User: How does a binder hold a patch of strands and glycine-rich loops, full of charged and polar groups, with few large hydrophobic side chains to bury? The site is on an alphaproteobacterial cold-shock protein, and the binder is a nanobody.

The target sequence is MTHYGKIHSYDTGKGSGMITPEKGGDALAFSKADLKGDAAEPKQGQRFGYETKQVSGAKPQATNLEPQKA

The starting nanobody is QVQLVESGGALVQPGGSLRLSCAASGFTFEYYMERWYRQAPGKEREWVAGMWSGDGDTSYEDSVKGRFTISRDDARNTVYLQMNSLKPEDTAVYYCNVVGERSYWGQGTQVTVSS

Here is the predicted structure of the unmutated complex.
């Protein structure tokens, strides 16, 4: 199921970031590998579609992040 | 110490209006989304509305679209929820929430819509 949110932060050195869901819930972590295709580095405030993935014994994370066009 | 304090909850008749306030103290809003949630008796807390602090974009749960409006007064460090055309189904405790890397919650304010 595709969800939507905006980038809270992205650390280019670590290749990791946080996305805040638009329809409630805590911010979710993601890595560079979770960015779809040729997506450029995410910028704070940029809207993305994403899916959740379960990490064994941990909080869910975001994956398949795809930037949303205006 | 960070606090979010909701106020404005009341008993109103169906079709009425009410404005909730969420005053922040102990910090400035540096987090990227302000939200309202509600919890009806015997139900899970549900997200109602949100507003992004950076660009002011808003989003709403489908059942409140067109009736509820979230807004913010930066000078007063306060978030509002304007509720119009209230229905008995809107009866709940309403909570303010601010989300960045951490989440902060208020104590809630009771809204009751009844004849």
């Amino acid at each position: 199921m595709t969800h939507y949110g905006k980038i809270h932060s992205y650390d280019t050195g670590k290749g990791s970031g946080m996305i805040t869901p638009e329809k409630g819930g805590d911010a979710l972590a993601f890595s560079k590998a979770d960015l779809k295709g040729d997506a450029a580095e995410p910028k704070q405030g940029q809207r993305f579609g994403y899916e959740t993935k379960q990490v064994s014994g941990a909080k869910p994370q975001a994956t398949n992040l795809e930037p949303q066009k205006a | 110490q960070v606090q979010l304090v909701e106020s404005g909850g009341a008993l109103v008749q169906p079709g009425g209006s009410l404005r909730l306030s969420c005053a922040a103290s102990g910090f400035t809003f540096e987090y990227y989304m302000e939200r309202w949630y509600r919890q009806a008796p015997g139900k899970e807390r549900e997200w109602v509305a949100g507003m992004w602090s950076g660009d002011g974009d808003t989003s709403y749960e489908d059942s409140v679209k067109g009736r509820f409006t979230i807004s913010r007064d930066d000078a007063r460090n306060t978030v509002y929820l304007q509720m119009n055309s209230l229905k008995p189904e809107d009866t709940a405790v309403y909570y303010c929430n601010v989300v960045g890397e951490r989440s902060y919650w208020g104590q809630g304010t009771q809204v009751t819509v009844s004849s």

Expert: It has to repay polar groups for the water they lose while covering what nonpolar surface there is. However plausible, all structures and binding effects here are computed, not measured. Numbering is sequential along each chain, with no antibody scheme. Every substitution is made in the template, meaning the best nanobody so far.

User: The binder's Trp52, in CDR2, rests against target Lys6, Thr20, Pro21 and Glu22. Is binding predicted to be better with p.Trp52Ser?

Expert: No, far worse. No reliable pose emerges. Serine is probably too small to replace a ring system that spans two strands and the start of a loop.

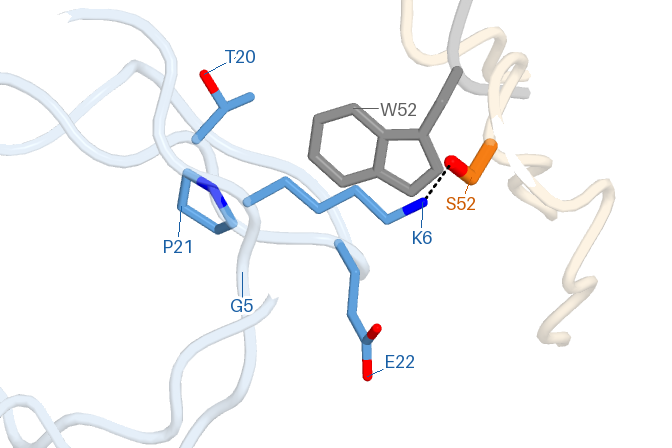
Close-up of p.Trp52Ser, with the old side chain gray, the new one orange, and target residues including Lys6, Thr20 and Glu22 blue. Throughout, dashed lines are the polar contacts of just the one model drawn; only those that persist from model to model count as bonds in the text.

User: Arg35, in CDR1, hydrogen-bonds to the target backbone at Pro21 and Gly25 and lies against Gly24. Would a p.Arg35Trp variant lose grip?

Expert: Yes, its predicted grip loosens greatly, and its placement is uncertain. A rigid indole presumably cannot reach several backbone carbonyls as arginine does.

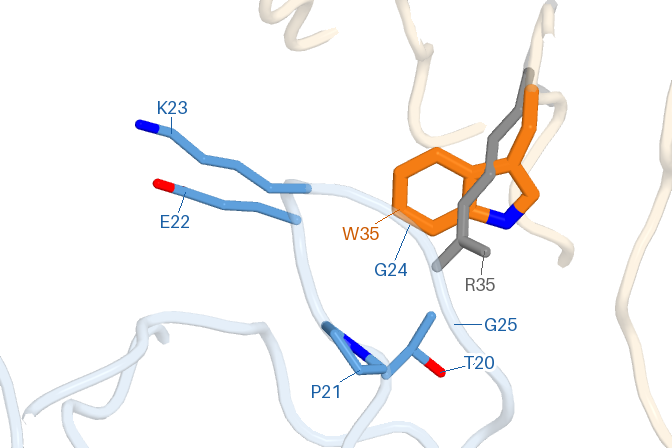
The p.Arg35Trp variant laid onto the template's pose, beside target Thr20 through Gly25.

User: With p.Trp52Glu replacing the ring that covers target Lys6 and Thr20 through Glu22, would the binder hold more firmly?

Expert: No, much less firmly in the prediction, with no dependable pose. Glutamate could in principle pair with the lysine, but charge seems a poor substitute for broad packing.

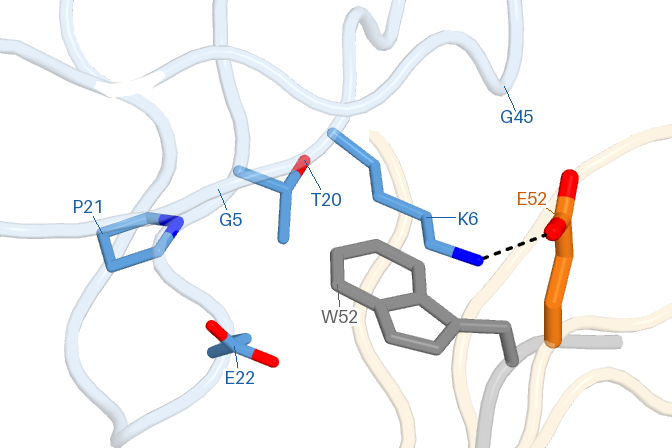
Close-up of p.Trp52Glu near target Lys6, Thr20, Pro21 and Glu22.

User: Binder Met33 touches target Thr20 and Glu22, while binder Arg35 holds the loop backbone. Claim: p.Met33Trp + p.Arg35Tyr binds about as well as the template. True or false?

Expert: False; predicted binding is worse. The new tryptophan contacts target Lys6, Thr20 and Glu22 and hydrogen-bonds to Thr20. The tyrosine keeps the bond to target Pro21 but not Gly25. Binder Trp52 gains target Gly45 but leaves Thr20 through Glu22, so the added bulk may displace useful packing.

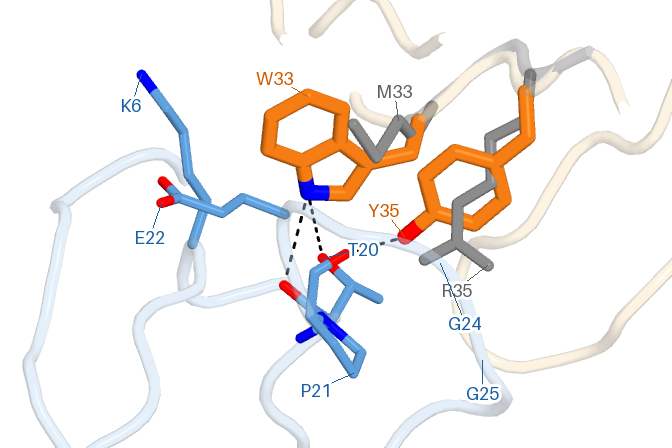
Close-up of p.Met33Trp + p.Arg35Tyr near target Lys6, Thr20, Pro21 and Gly25.

User: Binder Tyr32 has no steady partner, and Ser103, in CDR3, only grazes target Asp26. Does p.Tyr32Leu + p.Ser103His reduce binding?

Expert: Yes, it sharply reduces predicted binding and leaves no trustworthy pose. The sparse original contacts do not explain why.

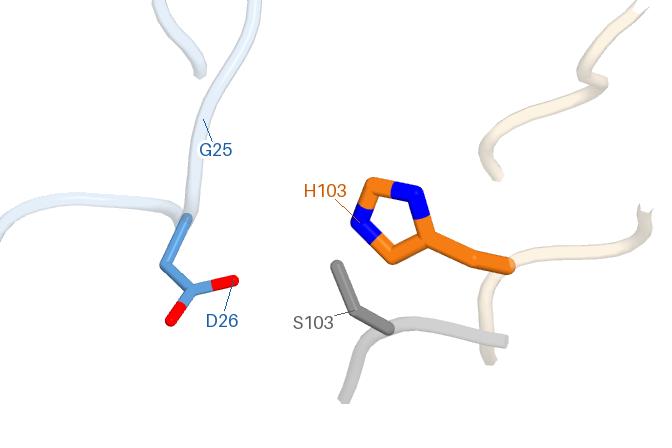
Close-up of p.Ser103His beside target Gly25 and Asp26.

User: Tyr31, in CDR1, makes no consistent target contact. Would you expect p.Tyr31Phe to help the binder engage?

Expert: Yes, it is predicted to help, and this variant becomes the template. Phe31 settles against target Lys6, His8, Gln44 and Gly45, although binder Met33 loses target Thr20. Removing the hydroxyl probably lets the ring nestle in without crowding or burying an unpaired polar group.

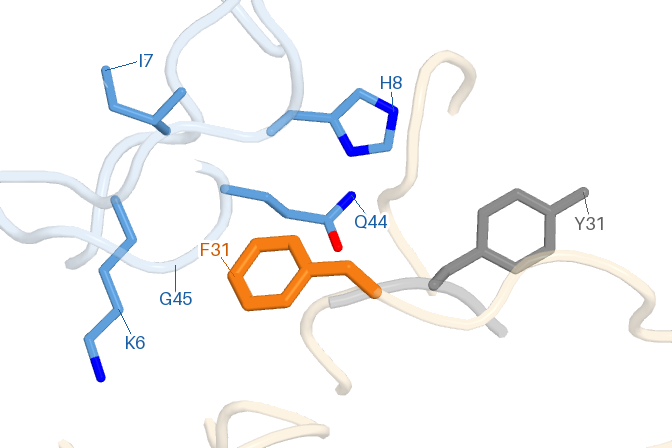
Close-up of p.Tyr31Phe near target Lys6, His8, Gln44 and Gly45, with the old binder laid onto the new pose.

User: Binder Met33 now contacts target Glu22, and binder Gly100 skims target His8, Thr20 and Ala27. Is binding better with p.Met33Leu + p.Gly100Ser?

Expert: No, it is computed to be far worse. Leu33 only brushes the target, and Ser100 finds no steady partner. Despite new contacts elsewhere, binder Phe31 loses target Lys6, His8 and Gln44, which may be the main cost.

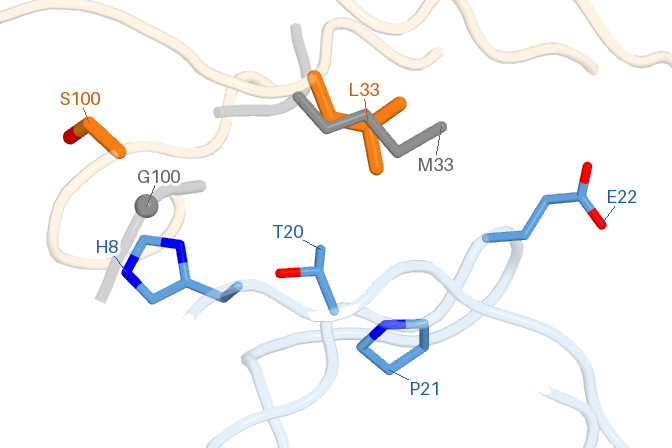
Close-up of p.Met33Leu + p.Gly100Ser near target His8 and Thr20 through Glu22.

User: Binder Phe31 sits among target Lys6, His8, Gln44 and Gly45, and binder Asp57 forms a salt bridge with that lysine. Would p.Phe31Tyr + p.Asp57Gly lose grip?

Expert: Yes, its modelled grip loosens greatly, with no convincing pose. Tyrosine reverses the earlier gain, and removing the salt bridge probably adds to the damage.

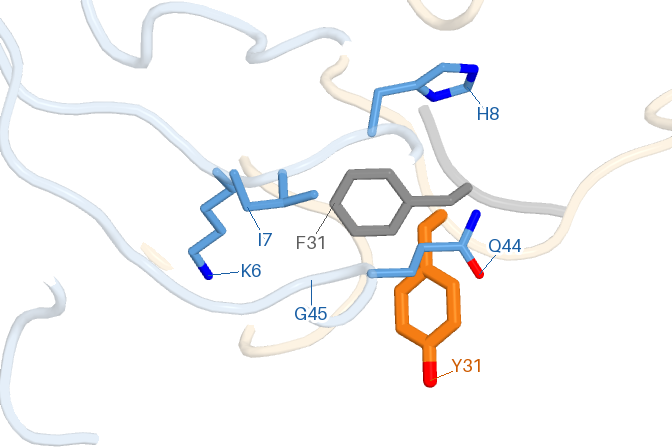
Close-up of p.Phe31Tyr near target Lys6, His8, Gln44 and Gly45.

User: Binder Trp52 covers target Lys6 and Thr20 through Glu22, while binder Glu101 hardly reaches target His8 and Ala27. Would p.Trp52Leu + p.Glu101Thr hold more firmly?

Expert: No, the predicted hold is far weaker and the pose unresolved. That fits the other losses of Trp52, though the threonine may contribute.

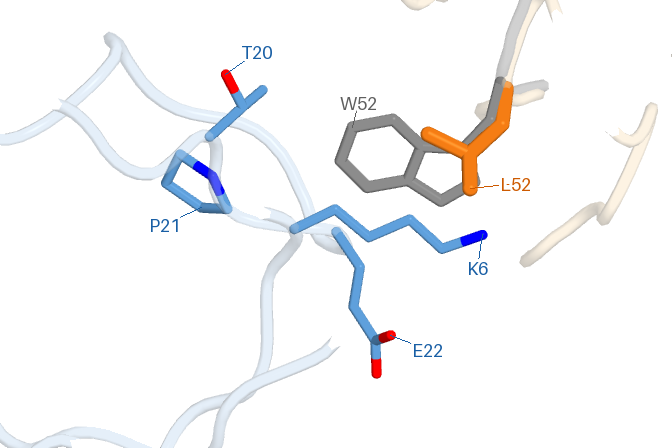
Close-up of p.Trp52Leu, laid onto the template's pose, near target Lys6 and Thr20 through Glu22.

User: Take p.Phe31Ser + p.Arg35Tyr, replacing the ring beside target His8 and the arginine bonded to target Pro21 and Gly25. True or false: variant and template bind about equally?

Expert: False; the variant is predicted to bind worse. Ser31 hydrogen-bonds to target Gln44 and, through its backbone, His8. Tyr35 again bonds to target Pro21 alone, and binder Trp52 loses target Thr20 and Glu22. The new polar contacts apparently cannot repay those losses.

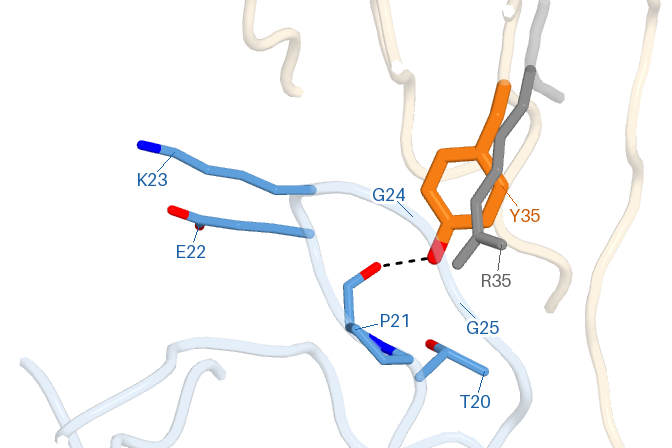
Close-up of p.Arg35Tyr beside target Thr20 through Gly25.

User: Does p.Phe31Met alone, replacing the ring against target Lys6, His8, Gln44 and Gly45, reduce binding?

Expert: Yes, it reduces computed binding. Met31 touches target Gln44 and bonds through its backbone to target His8. A flexible chain seems to cover this patch less well than a flat ring.

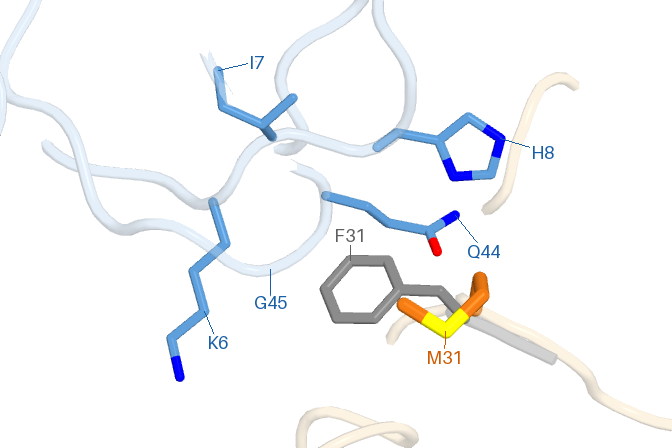
Close-up of p.Phe31Met near target Lys6, His8, Gln44 and Gly45.

User: In CDR3, Gly100 and Glu101 both graze target His8 and Ala27, and the glycine also skims Thr20. Would you expect p.Gly100Ser + p.Glu101Leu to help?

Expert: Yes, predicted engagement improves, and both enter the template. Ser100 hydrogen-bonds to target His8 and, through its backbone, Thr20. Leu101 lies against target His8 and Met18 and pairs backbone to backbone with Ala27. Binder Phe31 also gains target Ile7. Since Ser100 finds no partner in the Leu33 variant, Leu101 may help seat the loop, but neither substitution is tested alone.

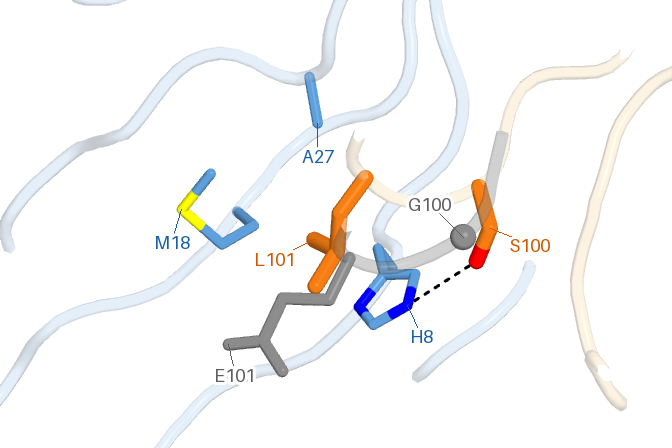
Close-up of p.Gly100Ser + p.Glu101Leu near target His8, Met18 and Ala27.

User: Binder Phe31 now covers target Lys6 through His8, Gln44 and Gly45, and binder Ser103 hydrogen-bonds to target Gly25 and Asp26. Is binding better with p.Phe31Tyr + p.Ser103Ala?

Expert: No, far worse by prediction. Tyr31 retains only target Gln44. Ala103 keeps the backbone bond to target Asp26 but merely touches Gly25. The tyrosine hydroxyl is again a likely culprit, though alanine's share is unknown.

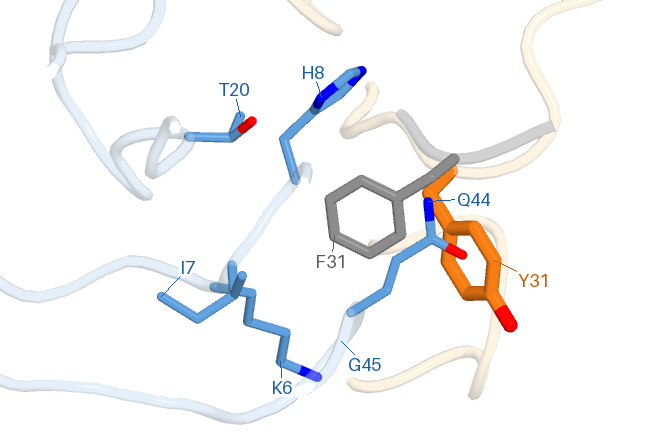
Close-up of p.Phe31Tyr near target Lys6 through His8, Gln44 and Gly45.

User: Binder Ser100 bonds to target His8 and Thr20, and binder Leu101 meets target His8, Met18 and Ala27. Would p.Ser100Ala + p.Leu101Tyr lose grip?

Expert: Yes, its expected grip is far looser. Ala100 makes neither bond, and Tyr101 keeps target Met18 and Ala27 but not His8. Binder Ser103 also releases target Gly25. Losing both CDR3 contacts with the histidine probably matters.

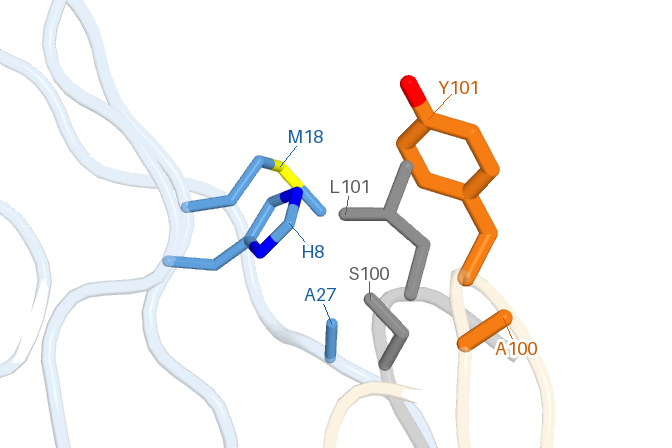
Close-up of p.Ser100Ala + p.Leu101Tyr near target His8, Met18 and Ala27.

User: Binder Arg35 currently bonds to the target backbone at Pro21, Glu22 and Gly24, and binder Ser103 to target Gly25 and Asp26. Would p.Arg35Ile + p.Ser103Tyr hold more firmly?

Expert: No, much less firmly as modelled, and no clear pose appears. Isoleucine's side chain cannot donate hydrogen bonds, a plausible cause, though the bulky tyrosine could also disturb that loop.

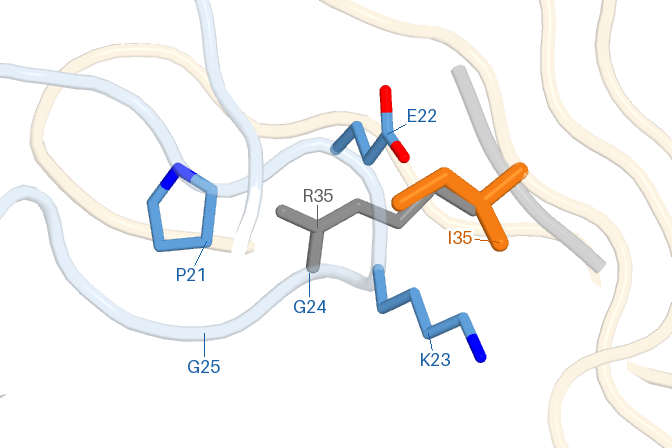
Close-up of p.Arg35Ile beside target Pro21 through Gly25.

User: Binder Asp55 forms a salt bridge with target Lys6, and binder Ser103 has its bonds to target Gly25 and Asp26. Claim: p.Asp55Glu + p.Ser103Gln binds about as well as the template. True or false?

Expert: False; it is predicted to bind better and becomes the template. Glu55 has no lasting target contact, while Gln103 rests on target Gly25 and keeps the backbone bond to Asp26. Binder Arg35 trades its bond to target Gly24 for packing. These contacts do not readily explain the gain.

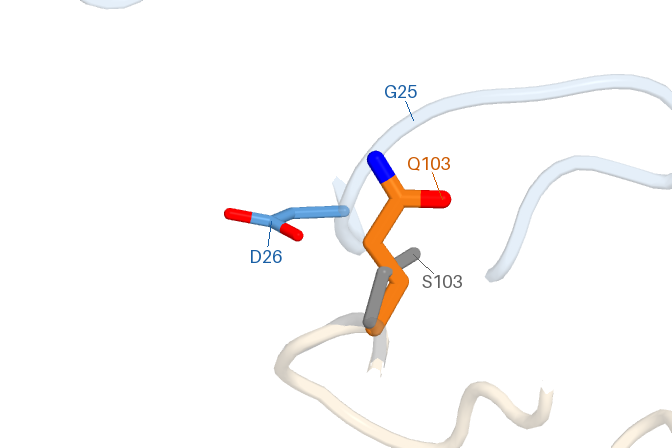
Close-up of p.Ser103Gln beside target Gly25 and Asp26.

User: Binder Phe31 covers the patch around target His8 and Gln44, and binder Met33 leans on target Glu22. Does p.Phe31Tyr + p.Met33Glu reduce binding?

Expert: Yes, predicted binding falls steeply, without a credible pose. Besides restoring the hydroxyl, this variant puts a negative charge near target Glu22, where repulsion is likely.

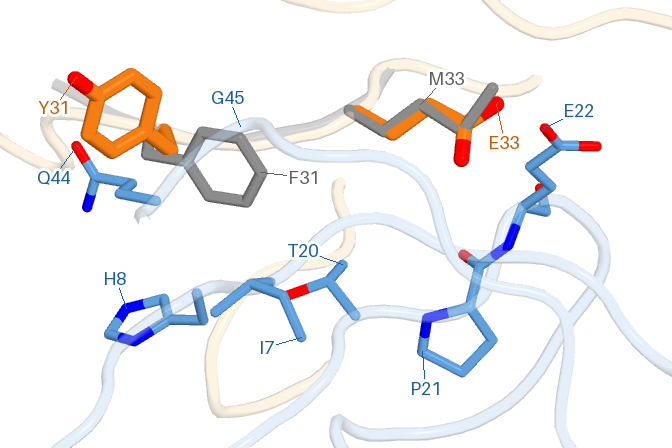
The p.Phe31Tyr + p.Met33Glu variant laid onto the template's pose, near target His8, Glu22 and Gln44.

User: Would you expect p.Phe31Val to help, in place of the ring on target Lys6 through His8, Gln44 and Gly45?

Expert: No, it is expected to hinder engagement severely. Val31 makes no steady contact, and binder Ser100 loses its bonds to target His8 and Thr20, although binder Tyr32 reaches that histidine. Valine is hydrophobic but probably too short.

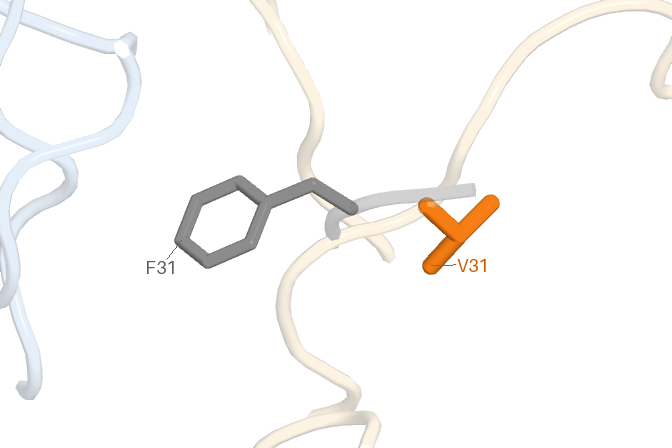
Close-up of p.Phe31Val, with the old binder laid onto the new pose.

User: Binder Phe31 has those same partners, and binder Arg35 bonds to target Pro21 and Gly25 while touching Gly24. Is binding better with p.Phe31Leu + p.Arg35His?

Expert: No, the prediction is far worse. Leu31 keeps target Lys6, His8 and Gln44 but misses Ile7 and Gly45. His35 touches target Lys23 and Gly24 without hydrogen-bonding. Binder Tyr37 loses its bonds to that loop, and binder Val99 leaves target Thr20. Both replacements may lack the necessary reach.

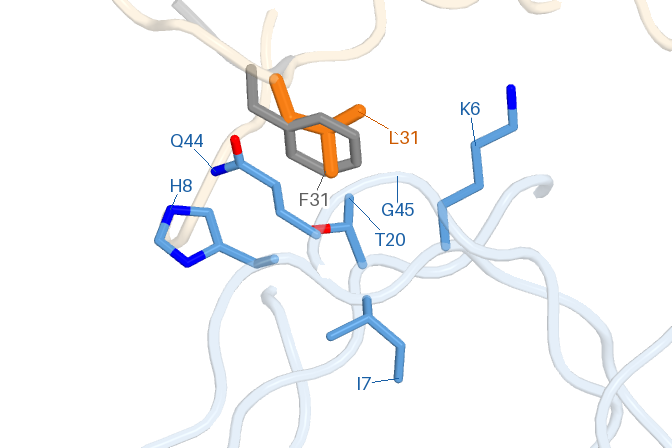
Close-up of p.Phe31Leu near target Lys6 through His8, Gln44 and Gly45.

User: Which design is best overall?

Expert: The one carrying p.Tyr31Phe + p.Asp55Glu + p.Gly100Ser + p.Glu101Leu + p.Ser103Gln. It is predicted to bind far better than the start, with a confidently modelled interface.

Its sequence is QVQLVESGGALVQPGGSLRLSCAASGFTFEFYMERWYRQAPGKEREWVAGMWSGEGDTSYEDSVKGRFTISRDDARNTVYLQMNSLKPEDTAVYYCNVVSLRQYWGQGTQVTVSS

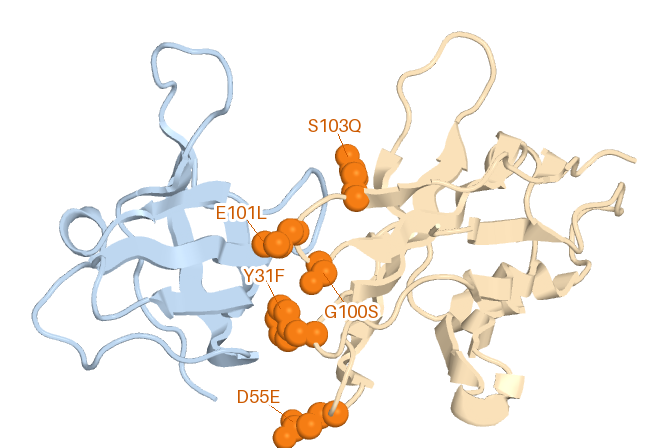
The final complex, with the target pale blue, the binder pale orange, and side chains that differ from the start as orange spheres.

User: What does this target want from a binder?

Expert: The predictions favor broad nonpolar side chains over the strands and hydrogen bonds to the loop backbone. Binder Phe31 covers target Lys6 through His8, Gln44 and Gly45, while binder Trp52 covers target Gly5, Lys6, Thr20 and Glu22. The donors Arg35 and Tyr37 on the binder hold the target backbone between Pro21 and Gly25.

In CDR3, they favor small, polar Ser100 together with hydrophobic Leu101 around target His8. Gln103 fits beside target Gly25, though its benefit cannot be separated from that of binder Glu55. The binder's Met33, Trp47 and Val99 add packing, and its Asp57 pairs with target Lys6.

They argue against a hydroxyl or a nonaromatic side chain at binder position 31, replacing Trp52 or Arg35, and, less certainly, changing Met33. Above all, they discourage adding contacts at the expense of the rings already seated on the target.